The binder covered a patch of β-strands and loops on dihydrodipicolinate reductase from Alphaproteobacteria, where methionine, leucine and tyrosine side chains lay among polar and acidic groups. The structures were models, so every outcome and effect on binding was a prediction rather than a measurement.

Target sequence, possibly a single domain: MLNRLLSTALISFAAVHGAFAQDGAPMTTEELTSLTANGVTLTLGGAGMGYTGELALAADGTATGGAKMDNGNTLSIAGTWAIRDGQFCRTWADLDGGKEVCETWIKTSDTSVEVYNGDQMLGVNSW

Starting binder, an 80-residue minibinder: SESEKQEILKAVISIRFFLQRAIPSASEEEQKEYKKILDGLDLPLDSPEFKEAFKEGMRVYKRFFKNFPVDIFVFEIFLN

In silico complex, binder last:
Amino acid sequence: MLNRLLSTALISFAAVHGAFAQDGAPMTTEELTSLTANGVTLTLGGAGMGYTGELALAADGTATGGAKMDNGNTLSIAGTWAIRDGQFCRTWADLDGGKEVCETWIKTSDTSVEVYNGDQMLGVNSW
Amino acid sequence: SESEKQEILKAVISIRFFLQRAIPSASEEEQKEYKKILDGLDLPLDSPEFKEAFKEGMRVYKRFFKNFPVDIFVFEIFLN
């Protein structure tokens, strides 16, 4: 019991309380804008993540894409996006009750990020 | 519904990511528990084995995060 609580709590505490536990710097407004302003197709997930997909961000603020899960099911993504104050904000049909969600993209290389909403890891994007 | 299915699949991504990161510092007993959950999350969505793994993954996740990776009503509908 104690080992379980201590180990999991430390990892969870670091992940939950955020920026101190994350390995990279967040992408700035300027970096996000540079990546997305003329459109970009992102790779979603990959080997070991349990899903793989693509997300096409159009310069006009629309987006389409999806992912195939290792369990054989598919996610579908369609909606709108915008960059706001260092965050990638999006509104996806049939997800999050149709509400806008703003994500912090934490750099893991020059062409890849881990995606967070607060303490919740949402996935990995690369390009 | 398709919307509810998509919410469940999104939650699986978050649960898998957390469990995978938790394993290296977990006890041997916890590592076995987490790996069993991860294996179950690869099974068909409509199978009892997936549903059990998802329920167990949510239980572990909730011990360490205040926010759920899926709406509680969607979770309950899916499991019933």

The binder's first helix made most of the contacts, running from target Asn73, Leu75 and Leu95, past Met69 and Tyr51, to Met121 and Glu114. Each candidate edited the baseline, the best binder up to that point.

The Phe17→Lys candidate was predicted to lose much of its affinity. In the first helix, Phe17 had packed against target Met49 and Met121; with lysine, no reliable binding arrangement emerged. A charge was probably costly between these nonpolar side chains.

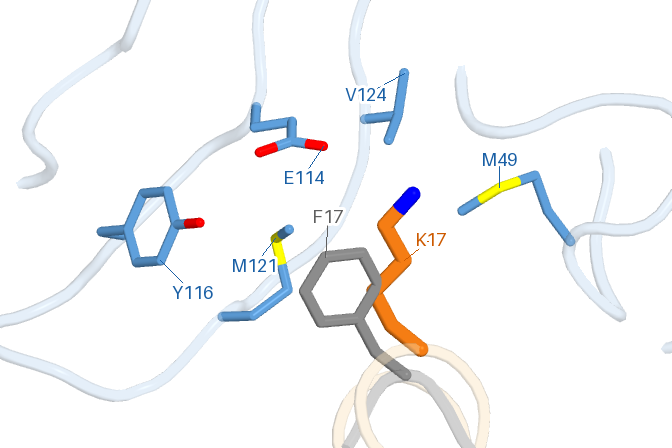
Phe17→Lys near target Met49, Glu114 and Met121, with the old side chain gray, the new one orange and target residues blue. Dashes in these pictures mark polar contacts in a single prediction; the description keeps to bonds found in a majority of the models.

Arg21→Ala, Ala22→Val and Leu45→Asn together were classed as strongly affinity-reducing in the model. Alanine removed the first helix's salt bridge to target Glu114, and valine only grazed target Val16. In a binder loop, Asn45 added hydrogen bonds to target Asn71 and Asn73, while binder Lys5 let go of Asn73. The missing salt bridge was a plausible but unisolated cause.

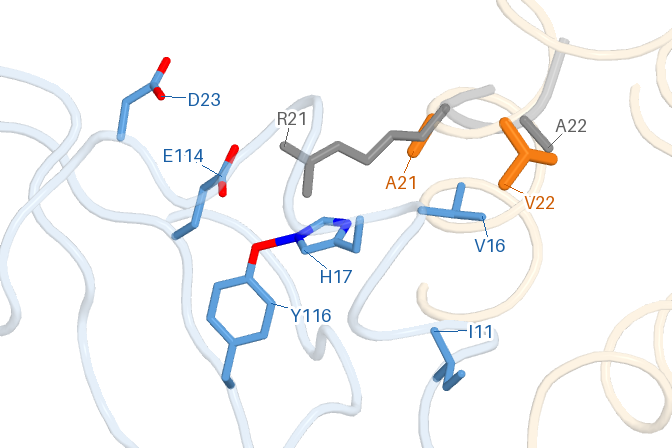
Arg21→Ala and Ala22→Val near target Val16, Glu114 and Tyr116.

For Val70→Ile, affinity was estimated to be higher than the baseline's, and the edit was carried forward. Neither side chain at this loop position made lasting contact with the target. Elsewhere, binder Ser14 gained packing and a hydrogen bond with target Gln120, and binder Phe64 met target Val16, suggesting an indirect effect.

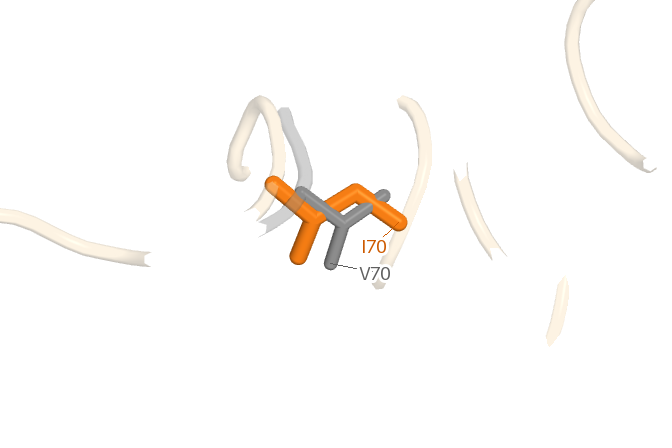
Val70→Ile, with no target residue close enough to draw.

The candidate with Lys10→Asn, Ser25→Asp and Leu43→Val lost predicted affinity. In the first helix, Asn10 still lay against target Leu95 but could not replace lysine's salt bridge to Asp96. The other two positions remained peripheral. Losing the charge pair may have mattered, although binder Ser14 also parted from target Gln120.

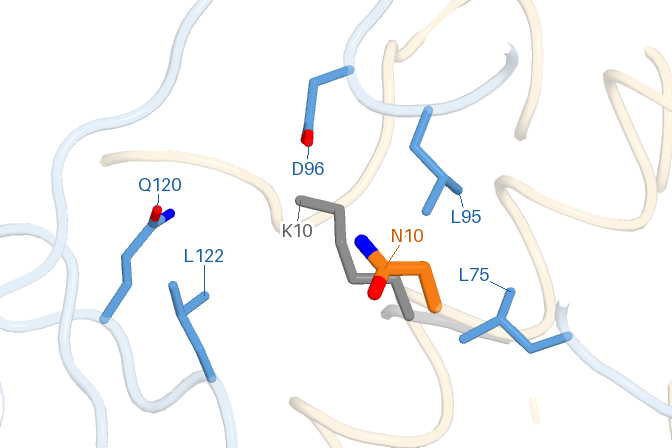
Lys10→Asn near target Leu95, Asp96 and Leu122.

The model classed Phe17→Tyr, Leu43→Lys and Phe65→Tyr as affinity-reducing. Tyr17 kept target Met121, added Met49 and hydrogen-bonded to Glu114. In the loops, Lys43 only brushed target Asn71, and Tyr65 kept target Asp119 but lost Phe20. Binder Ser14 again left target Gln120. No single edit could be blamed.

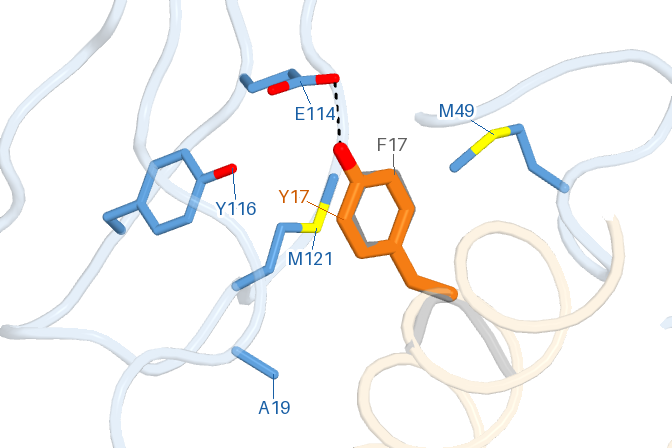
Phe17→Tyr near target Met49, Glu114 and Met121.

With Ser3→Asn, Val12→Leu and Phe50→Ser, estimated affinity stayed close to the baseline's. Asn3 rested on target Asp94 as serine had, Leu12 held target Met69 more loosely than valine, and Ser50, in the third helix, gave up a faint contact with target Asn71. New hydrogen bonds from binder Arg16 to the backbone of target Gly48 and Met49 may have offset another loss of the Gln120 contact.

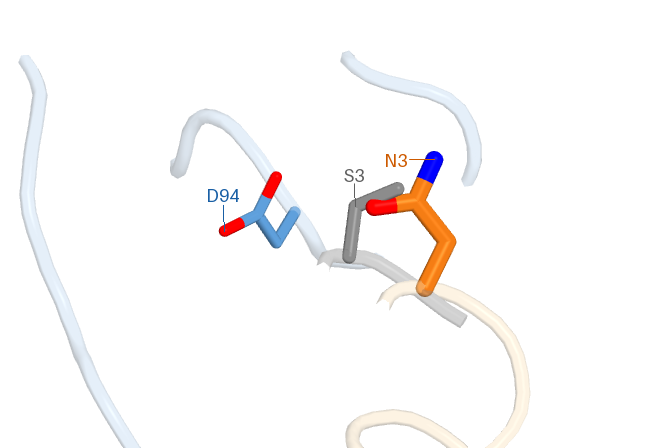
Ser3→Asn beside target Asp94.

The Gln6→Asn candidate kept its predicted affinity, leaving the baseline unchanged. The shorter amide, early in the first helix, stayed on target Leu75 but lost packing with Ser76 and Leu95. Its hydrogen bond moved from the backbone of target Ser76 to that of Asp94, apparently an even trade.

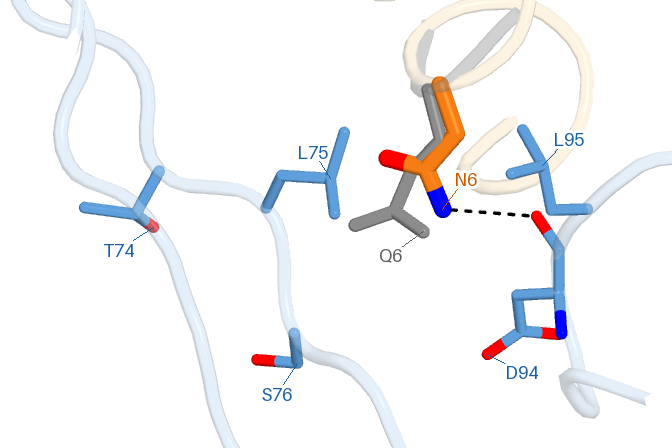
Gln6→Asn near target Leu75, Ser76, Asp94 and Leu95.

Lys5→Leu, Phe17→Tyr and Asp42→Gln were computed to be affinity-reducing as a set. Leu5 largely withdrew from target Asn73, while Tyr17 again hydrogen-bonded to target Glu114. Gln42, in the second helix, removed a like-charge pairing with target Asp70, which formed a salt bridge with binder Arg16. These seemingly helpful changes were perhaps outweighed by the looser hold on Asn73 and the loss of Ser14's contact with target Gln120.

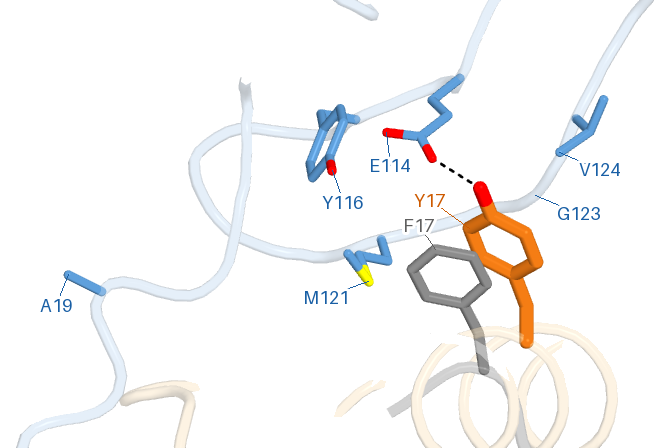
Phe17→Tyr near target Glu114, Met121 and Val124.

Leu45→Phe gave an estimated affinity below the baseline's. Leucine had packed against target Asn73, whereas the ring only skimmed Asn71 and Asn73. Despite new backbone hydrogen bonds elsewhere, binder Leu9 lost target Met69 and Ser14 lost its bond to target Gln120. The larger side chain seemed to fit poorly in this setting.

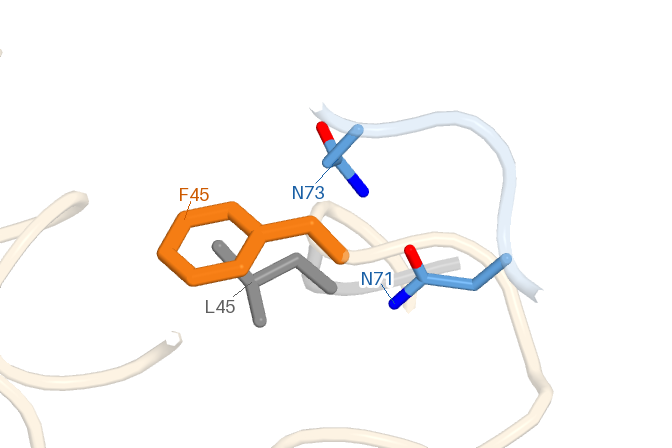
Leu45→Phe beside target Asn71 and Asn73.

The Leu9→Ser candidate retained its predicted affinity and was not adopted. Midway along the first helix's contact with target Met69 and Leu75, serine still packed against both, and it replaced leucine's packing on Asn73 with a hydrogen bond. That bond plausibly made up for the smaller nonpolar surface.

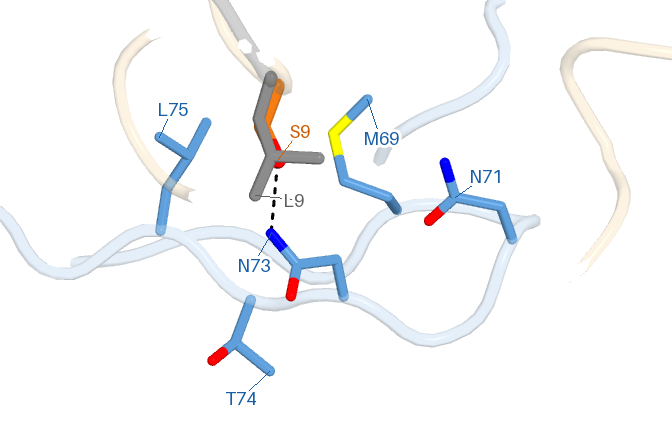
Leu9→Ser near target Met69, Asn73 and Leu75.

Phe17→Tyr, Pro44→Ala and Leu45→Ala were classed as strongly affinity-reducing in the model. Tyr17 spread across target Met49, Glu114, Met121, Gly123 and Val124, but the trimmed loop lost its light touch on target Asn71 and most of its hold on Asn73. Binder Lys5, Gln6 and Leu9 also shed contacts along the target's Asn73–Ser76 strand. Extra contact around position 17 apparently could not compensate.

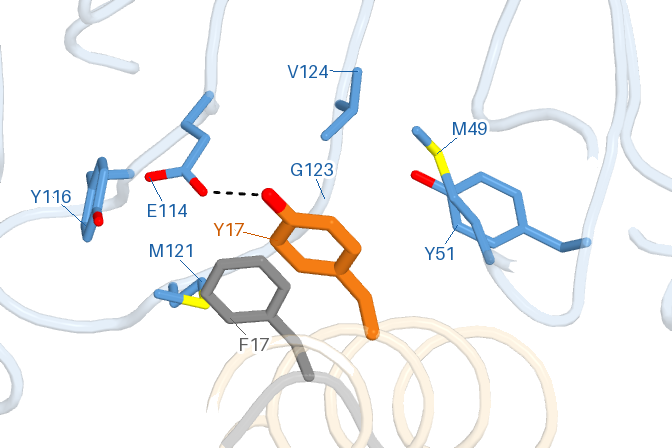
Phe17→Tyr near target Met49, Glu114, Met121 and Val124.

Combining Gln6→Asn, Leu9→Ser and Leu45→Phe raised estimated affinity above the baseline's, and all three edits were carried forward. Asn6 now hydrogen-bonded to the backbone of both target Ser76 and Asp94, and Ser9 to Asn73 and the Thr74 backbone. Phe45 packed against target Asn71 and Asn73 and made a backbone-to-backbone bond with Asn71. Binder Glu2 also engaged target Ser76 and Asp94. No edit had helped alone, so the benefit appeared cooperative: shorter helix side chains may have let both helix and ring settle against the strand.

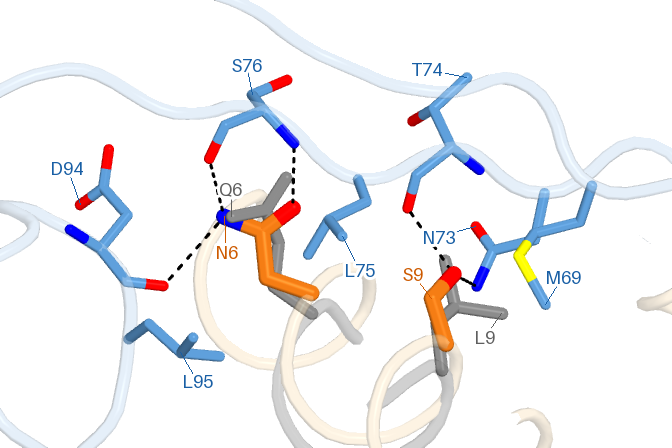
Gln6→Asn and Leu9→Ser near target Asn73, Thr74, Leu75, Ser76 and Asp94.

The Glu7→Tyr candidate suffered a large predicted loss of affinity. In the first helix, glutamate had packed on target Leu95 and hydrogen-bonded to the Asp96 backbone, despite their like charges. Tyrosine kept Leu95, added Asp94 and bonded to the Gly97 backbone instead. Binder Glu2 lost its contacts, and Lys10 came near the similarly charged target Arg90. The bulky ring probably shifted this end of the helix.

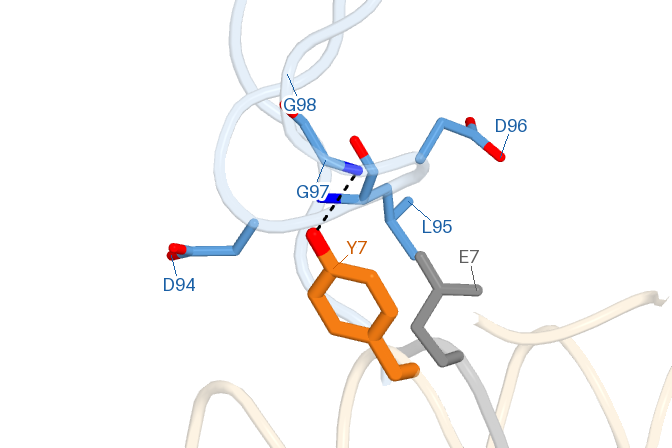
Glu7→Tyr near target Asp94, Leu95, Asp96 and Gly97.

Phe65→Asn was classed as affinity-neutral in the model and was not adopted. The loop's phenylalanine had rested on target Asp119, while asparagine found no lasting partner. That contact therefore seemed to contribute little.

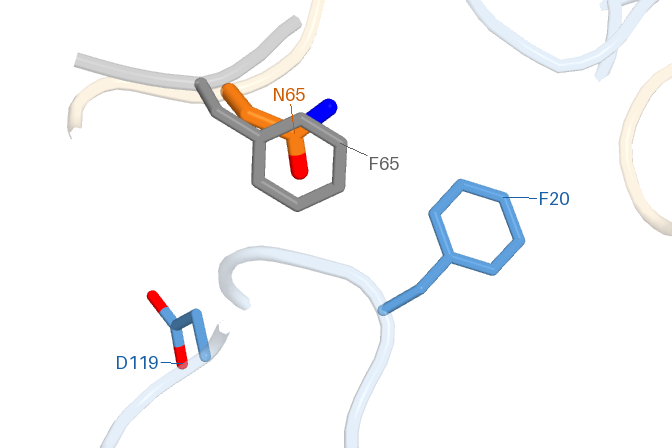
Phe65→Asn near target Phe20 and Asp119.

With Glu2→Gln, Ser9→Leu and Phe17→Leu, estimated affinity fell far below the baseline's. Gln2 exchanged target Ser76 and Asp94 for a bond to the Thr74 backbone. Leu9 restored packing on target Asn73 but gave up serine's hydrogen bonds, while Leu17 kept target Met121 and added Phe20 and Gly123. Disruption of the polar network was a reasonable explanation, though the edits were not separated.

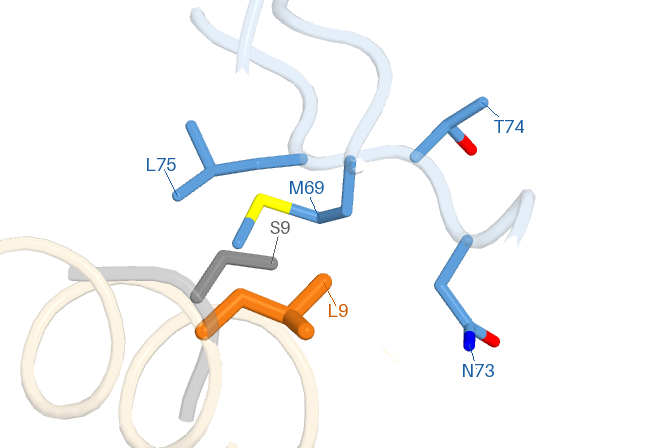
Ser9→Leu near target Met69, Asn73, Thr74 and Leu75.

The candidate with Lys5→Asn, Phe17→Asn and Phe18→Ile, all in the first helix, kept its predicted affinity without displacing the baseline. Asn5 preserved the backbone bond to target Asn73 and added packing there. Asn17 still lay against target Met121, and Ile18 and binder Phe64 newly reached target Phe20. An aromatic ring at position 17 thus seemed dispensable, at least alongside these edits.

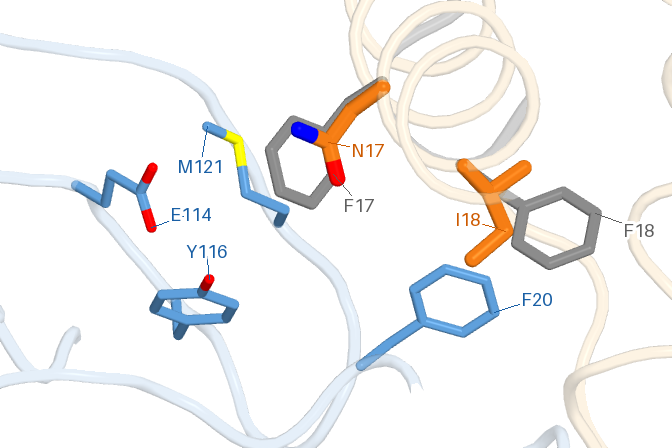
Phe17→Asn and Phe18→Ile near target Phe20, Glu114 and Met121.

The best design overall carried Gln6→Asn, Leu9→Ser, Leu45→Phe and Val70→Ile. It was predicted to bind far better than the starting binder, with a confidently modeled interface.

Final binder: SESEKNEISKAVISIRFFLQRAIPSASEEEQKEYKKILDGLDLPFDSPEFKEAFKEGMRVYKRFFKNFPIDIFVFEIFLN

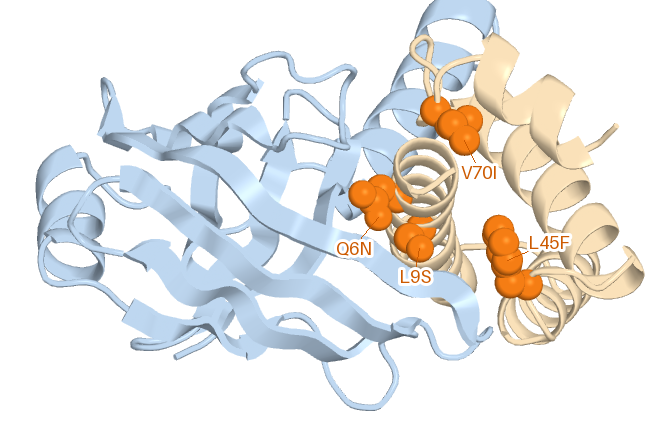
The final complex, with the target pale blue, the binder pale orange and side chains that differ from the start as orange spheres.

For this target, the predictions favored a helix that combined nonpolar packing with hydrogen bonds to exposed backbone. Small polar side chains at binder positions 6 and 9 suited the target's Asn73–Ser76 strand when joined by Phe45 against target Asn71 and Asn73, with binder Glu2 reaching target Ser76 and Asp94. Nonpolar Val12 and Ile13 covered target Met69, Ile13 also meeting Tyr51, although position 13 was never varied. Binder Ser14 bonded to target Gln120 and Met121, and position 17 accepted an uncharged phenylalanine or, with accompanying edits, asparagine against Met121. Isoleucine was favored at binder position 70, apparently indirectly, while the ring at 65 was expendable.

The predictions also favored keeping binder Lys10 and Arg21 opposite target Asp96 and Glu114, though each was removed only alongside other edits. They disfavored lysine at binder position 17, tyrosine at 7, and phenylalanine at 45 without its partner edits. Every combination containing Tyr17, or alanine or asparagine at 45, also lost predicted affinity, even when it added hydrogen bonds.